Nanobody design against a Clostridium PH domain-containing protein

The nanobody covered a patch of beta strands, an adjoining helix and nearby loops on its target, a PH domain-containing protein from Clostridium. Tyrosines and aliphatic side chains made up much of this surface, with charged residues alongside. All structures and binding outcomes described here were predicted by computation, and none came from an experiment.

Target sequence: MEGVELINEMPKATIKTNGIGGSHYSIGYFKLEGYGNTPIYIYRNSSPYLKIKLKDTYVFINGEKPDITKEYYGEIKEAIKR

Starting nanobody: QVQLVQSGGGLVQAGGSLRLSCAASVRDILILNAGWYRQAPGKQRELVADISVFRKINYADSGKGRFTISRDNAKNTVYLQMNRLKPEDTAVYYCHADYVYGGFEDAWGQGTQVTVSS

Predicted complex (target, then binder):
């Protein structure tokens, strides 16, 4: 992982290109404004989110509750620190 | 392309403990869901435990109360702590993970033998 940011809102999705959505969940590729076709793994209606920079892509991910997301953020920040 | 490298198996007496590890071969990866499966001779591969990216855990009945799944997201590693082992736990153990590397992918580890003697 090359970077991680804690953000308060997702970029706008313009279309769903290939993914699975449930009542509280979105997984798959979504075309995001400013990012193009992007993998996401999110609970809808839960903020904040993590924007993770991998070598060749961004990934947007969060936990079901804010505390879960923030805990994961701390783990990833420590892993990137090296 | 991504390999899941397993370690920690072997021979142990009944009542003993083993810790299995499953590590991604690359650092630039996001492991999503991961789990441990086992296959005894002549049987179908069966789930032992799984864990989500956010540590939601499910245990199969066969190891419930004796086995603990965990993950270290900094090391891209998933663990299975097996306590109070029984001869019935003898099997090849496999890890499996869904992950993002360039896109959504999945992989199996190579397998590790666990043998529990009476």

Residues are numbered sequentially along each chain, without an antibody numbering scheme. Each variant was made by mutating the running best nanobody and was compared with it.

1. R27->L, L30->I and L32->F in CDR1 were combined with Y101->F in CDR3. R27 had made a backbone hydrogen bond with target M1, L30 had rested against target M1, I52, V59 and Y72, L32 had touched target Y41, and Y101 had lacked a steady partner. Predicted affinity fell sharply. No reliable binding arrangement emerged, and the loss could not be assigned to any one mutation.

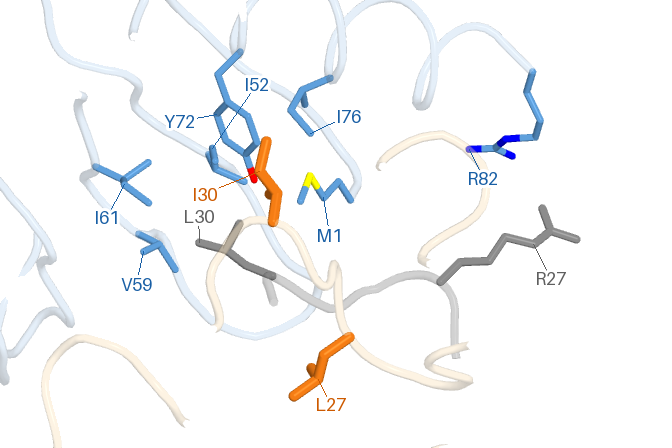
L30->I and R27->L are overlaid on the earlier pose near target M1, I52, V59, Y72 and R82, with old side chains gray, new ones orange and target residues blue. Here and below, any dashes link polar atoms that lie close in one sampled model; the text goes by what most predictions agree on, which may be fewer bonds.

2. F104->V replaced a CDR3 residue that lay against target G28, Y29 and P39 and hydrogen-bonded through its backbone to Y29. The mutation was computed to be unfavorable. The binder could not be placed with confidence; valine may have been too short to cover that patch in the starting pose.

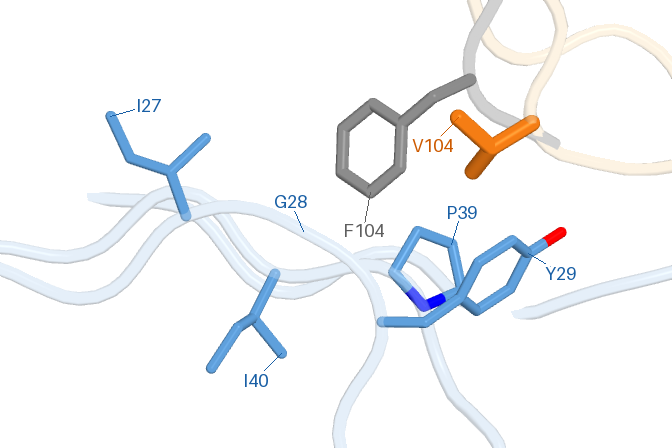
F104->V is shown beside target G28, Y29 and P39.

3. L30->F, F54->H, Y101->R and G102->S spanned all three CDRs. L30 had occupied its hydrophobic patch, and F54 in CDR2 had contacted target I61, N62, G63, I68 and Y72. Y101 had no steady contact, while G102 had grazed target T57. The set was predicted to strengthen binding and became the running best. In a shifted pose, F30 met target M1, I61, Y72, E75 and I76. H54 lay along target Y41, I42, Y43 and G63, hydrogen-bonding to the Y41 and N62 backbones and the N62 side chain. R101 formed a backbone hydrogen bond with target M1, and S102 stayed peripheral. Broader packing and new polar contacts probably helped, although this variant isolated neither.

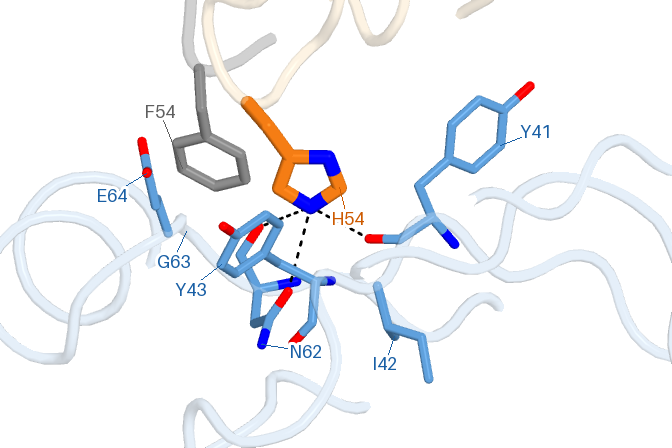
F54->H is shown near target Y41, Y43 and N62, with the old binder overlaid on the new pose.

4. R101->I changed the CDR3 residue whose backbone bonded to target M1. It was predicted to destabilize the complex greatly, and no dependable pose was found. Isoleucine has the same backbone groups, so its branching or lack of charge may have altered the loop.

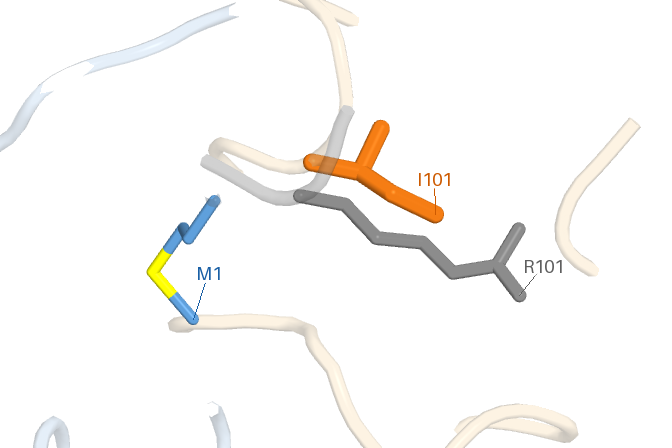
R101->I is shown beside target M1.

5. F30->L restored the original CDR1 residue where the ring had touched target M1, I61, Y72, E75 and I76. The reversion was expected to reduce affinity substantially. Its contacts were uncertain, but the result suggested that this design relied on the larger aromatic surface.

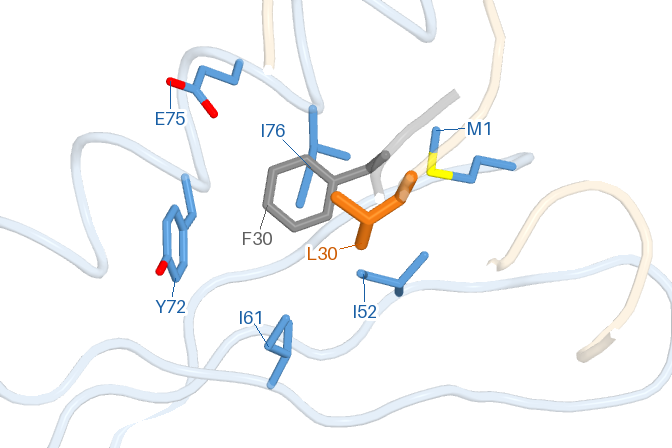
F30->L is shown among target M1, I61, Y72 and I76.

6. F30->M put a flexible side chain in place of the ring against target I61 and Y72. This was computed to be highly unfavorable. The pose was unresolved, and hydrophobicity alone seemed a poor substitute for a flat, rigid ring.

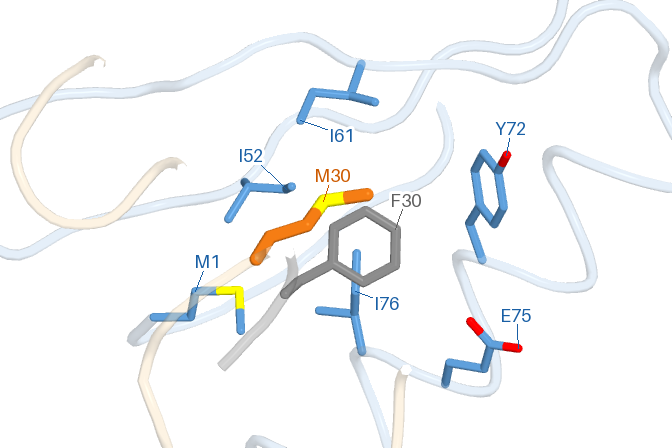
F30->M is shown among target M1, I61, Y72 and I76.

7. V53->W enlarged a CDR2 residue that touched target Y41 and Y72 and bonded through its backbone to Y72. Predicted affinity fell steeply, with no credible placement of the binder. The indole was probably too bulky for the space by these tyrosines.

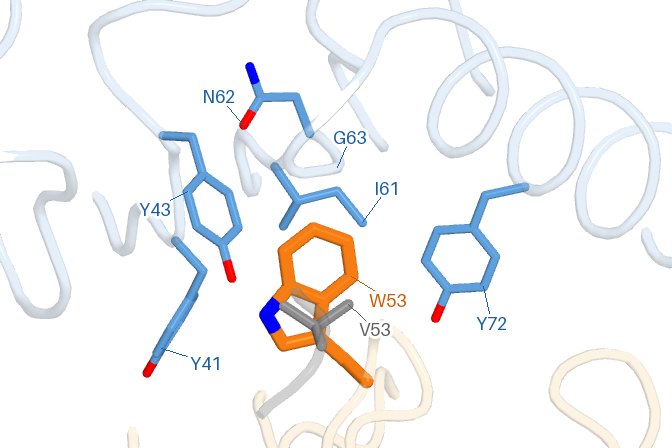
V53->W is shown near target Y41, I61 and Y72.

8. L32->I moved the branch point of a CDR1 side chain resting on target Y41 and I61. It was predicted to stabilize the complex and was carried forward. I32 kept the same partners, while binder N33, V53 and D98 lost contact with target Y41. The contacts did not explain the gain.

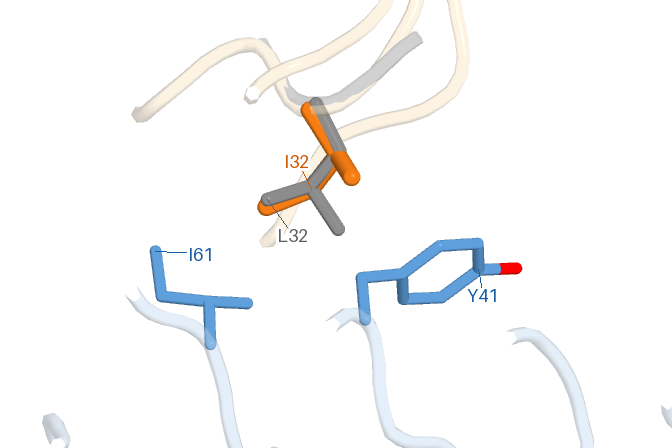
L32->I is shown against target Y41 and I61.

9. S102->T added a methyl group to a CDR3 residue that by now shared a backbone hydrogen bond with target K55. The mutation was predicted to weaken binding severely. T102 only brushed target D56, and binder F104 gained contact with target Y29. Branching may have rearranged the loop.

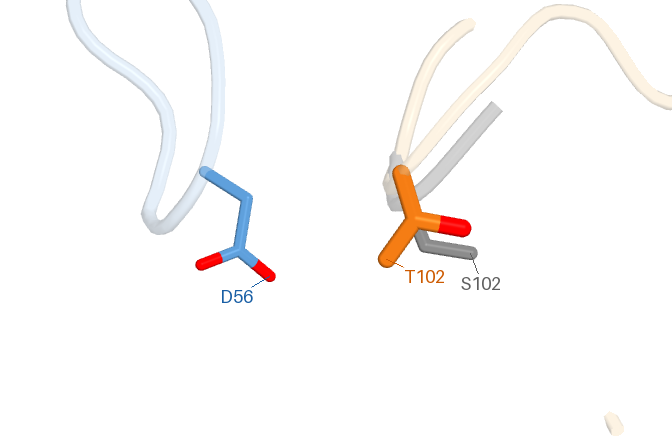
S102->T is shown near target D56, with the old binder overlaid on the new pose.

10. R55->L neutralized a CDR2 residue then forming a salt bridge with target E71. Predicted affinity fell a long way. No trustworthy pose remained, plausibly because leucine could not pair with the acidic side chains there.

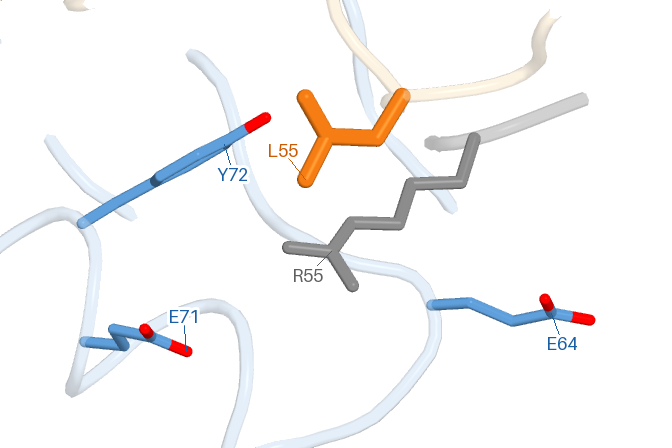
R55->L is shown near target E64, E71 and Y72.

11. R27->L, I32->M, V53->M and R101->M came together. R27 had sat near the like-charged target R82, I32 against target Y41 and I61, V53 against target Y72, and R101 backbone to backbone with target M1. The combination was computed to be strongly unfavorable. With the binding geometry undetermined, the individual effects could not be separated.

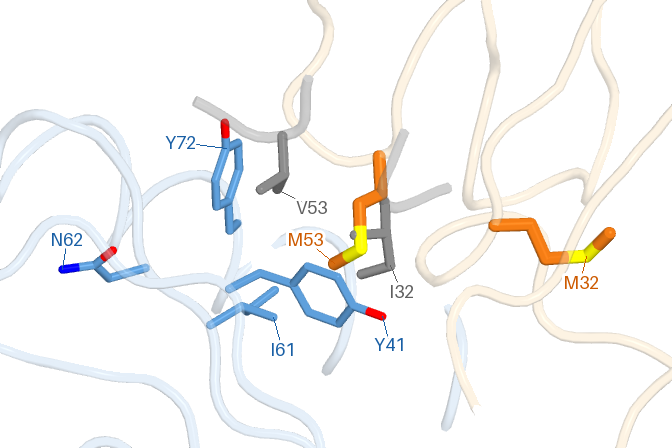
V53->M and I32->M are shown near target Y41, I61 and Y72.

12. H54->Q replaced the CDR2 imidazole that hydrogen-bonded to target Y41 and N62. It was expected to reduce affinity markedly. Q54 bonded to the target Y41 backbone and touched Y43, but no longer engaged N62. The pose shifted, separating binder F30 from target Y72 and binder I32 from target I61. A flexible amide apparently could not reproduce the ring's geometry.

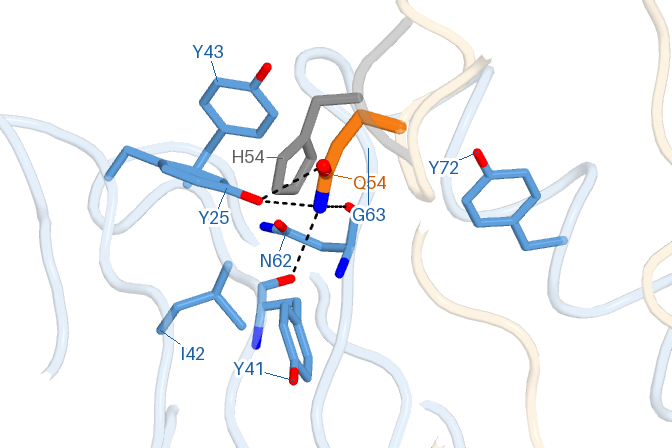
H54->Q is shown near target Y41, Y43 and N62.

13. F104->V was tried again, with the CDR3 ring now against target P39, Y41 and V59. Predicted affinity rose, and the mutation joined the running best. V104 kept those partners, binder V53 reached target I61, and H54 reached target Y25, although binder S102 lost its bond to target K55. The contrast with variant 2 suggested that position 104 had moved to a site better suited to a compact side chain.

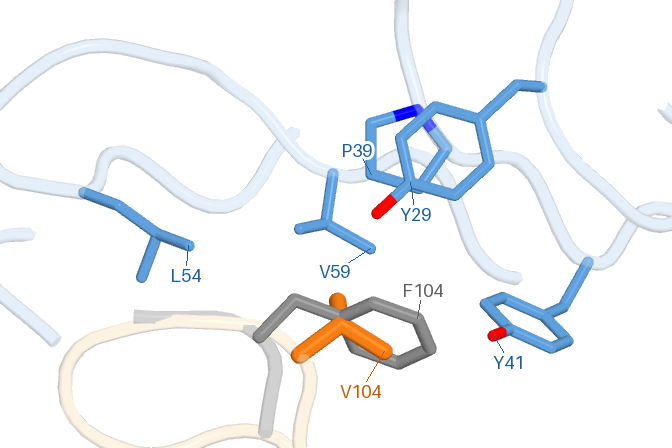
F104->V is shown beside target P39, Y41 and V59.

14. D98->S removed a negative charge from a CDR3 position with no steady target contact. It was expected to enhance affinity and was retained. S98 had no steady partner either, so any explanation was indirect, perhaps involving loop shape or overall charge.

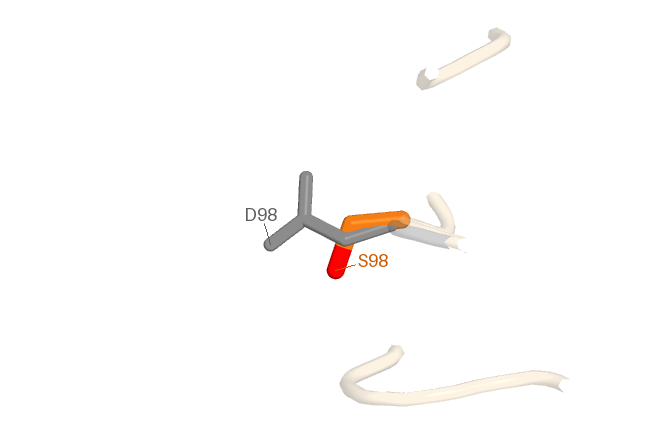
D98->S is shown with no target residue close enough to draw.

15. H54->N placed a short amide where histidine had contacted target Y25, I42 and G63 and hydrogen-bonded to Y41, Y43 and N62. It was predicted to destabilize the complex substantially, leaving no well-defined pose. As with glutamine, hydrogen-bonding capacity without a ring seemed insufficient.

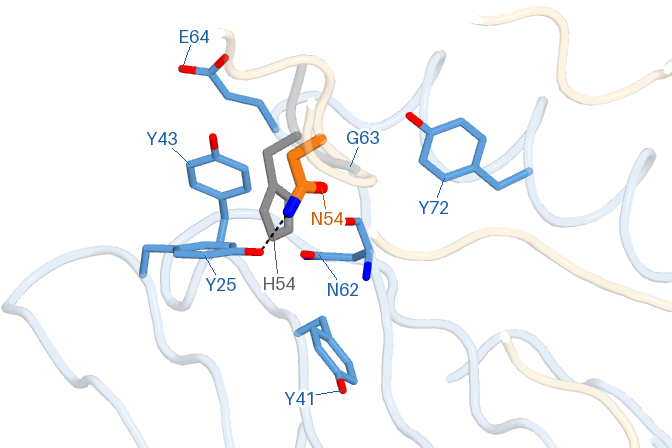
H54->N is shown near target Y25, Y41, Y43 and N62.

16. F30->S exchanged the CDR1 ring contacting target M1, I61, Y72 and I76 for a small polar group. Predicted affinity fell heavily, and the binder's position was uncertain. Serine presumably left this hydrophobic patch unfilled.

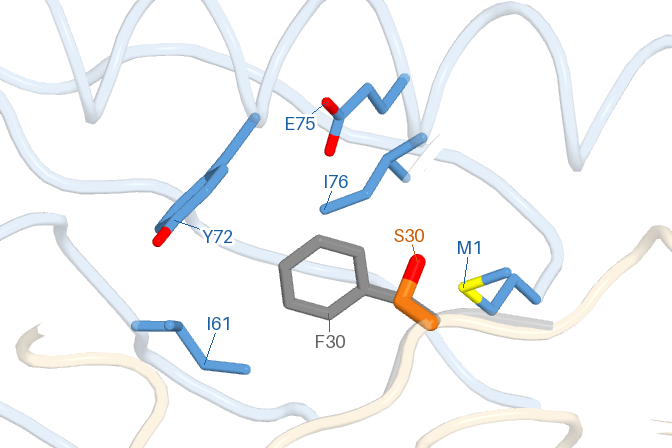
F30->S is overlaid on the earlier pose near target M1, I61, Y72 and I76.

17. R27->P in CDR1 accompanied R101->K, S102->D and V104->Y in CDR3. R27 had touched target R82, R101 had bonded to target M1, S102 had skimmed target M1 and L54, and V104 had rested on target P39 and V59. Together they were predicted to weaken binding greatly. P27 took over the backbone bond to target M1, K101 made only glancing contact, D102 approached target D56, and Y104 lay on target Y29. Repulsion between the aspartates and displaced packing were plausible causes, but neither was isolated.

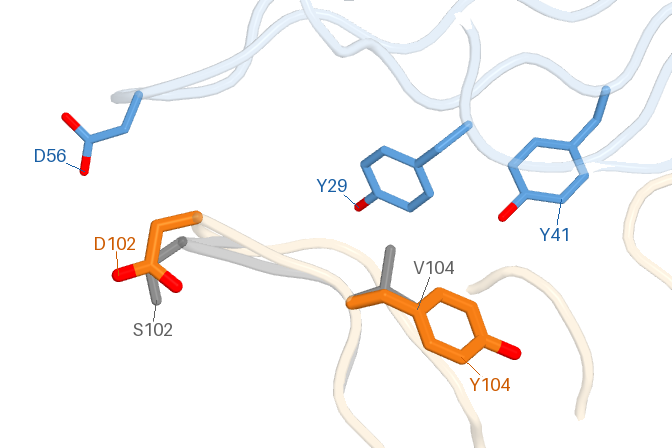
V104->Y and S102->D are shown near target Y29, Y41 and D56, with the old binder overlaid on the new pose.

18. H54->I put an aliphatic group at the CDR2 position bonded to target Y41, Y43 and N62. The change was computed to be very unfavorable. I54 contacted target Y25, I27, Y41 and I42 without hydrogen bonds, and binder R55 lost its salt bridge, by then with target E64. Packing alone appeared unable to replace the polar contacts.

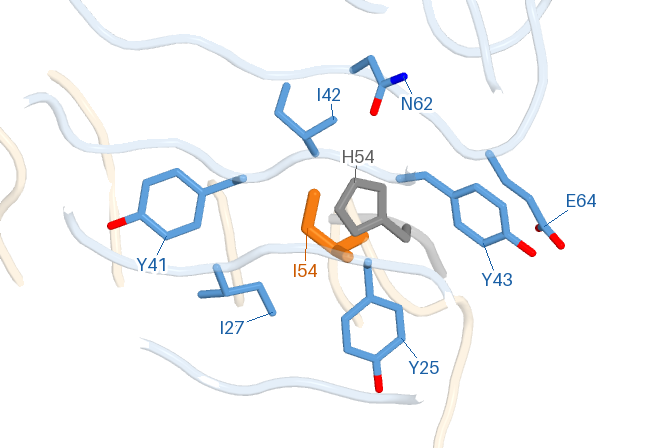
H54->I is shown near target Y25, I27, Y41 and I42.

19. H54->F restored the starting residue where histidine bonded to target Y41, Y43 and N62. Predicted affinity fell sharply. F54 touched target I27, Y41, I42 and Y43 but formed no hydrogen bonds, and a shift in pose drew binder F30 away from target M1, Y72 and I76. Histidine's ring nitrogens therefore probably helped to orient the whole binder.

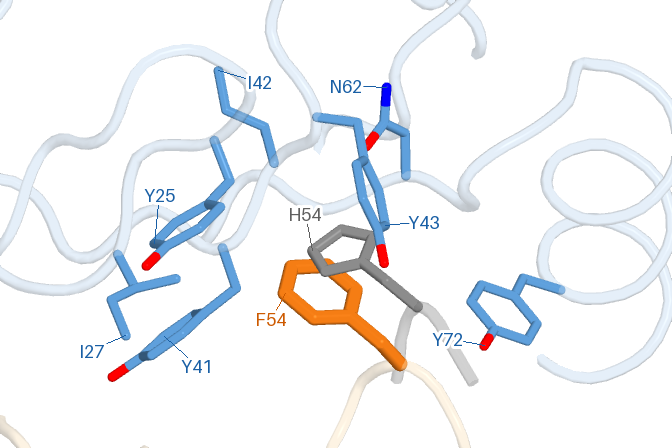
H54->F is shown near target I27, Y41, I42 and Y43.

The overall best was variant 14, carrying L30->F, L32->I, F54->H, D98->S, Y101->R, G102->S and F104->V. Its predicted affinity was far above that of the starting design, and its interface was modelled with confidence.

Final nanobody: QVQLVQSGGGLVQAGGSLRLSCAASVRDIFIINAGWYRQAPGKQRELVADISVHRKINYADSGKGRFTISRDNAKNTVYLQMNRLKPEDTAVYYCHASYVRSGVEDAWGQGTQVTVSS

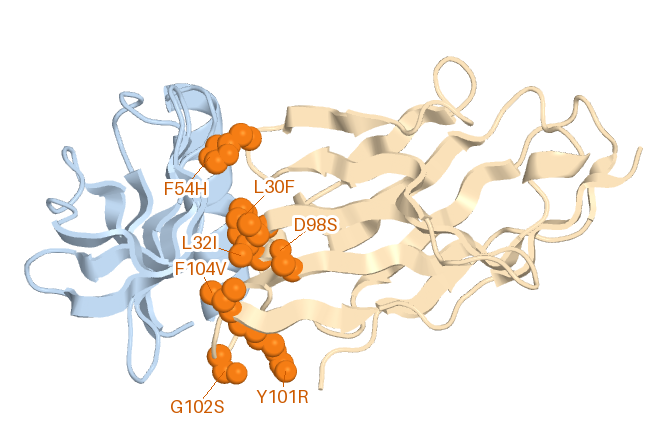
The final complex is shown with the target pale blue, the binder pale orange and side chains that differ from the start as orange spheres.

The predictions favored an interface anchored by binder F30 and H54. Position 30 called for an aromatic ring against target M1, I61, Y72 and I76, where leucine, methionine and serine fell far short. Position 54 called for a ring that could both pack and hydrogen-bond around target Y41, Y43 and N62. Neither the amides nor the nonpolar residues tried could replace histidine.

Around these anchors, the predictions favored compact, branched binder side chains: I32 on target Y41 and I61, V53 on target I61 and Y72, and, in the later pose only, V104 on target P39 and V59. They also preferred a positive R55 near the target's glutamates, arginine at binder position 101, and serine at 98 and 102. Binder V100 and framework N73 made contacts too but were never varied. The changes to avoid were a bulky ring at binder position 53, loss of charge at 55, and beta-branched residues at 101 or 102.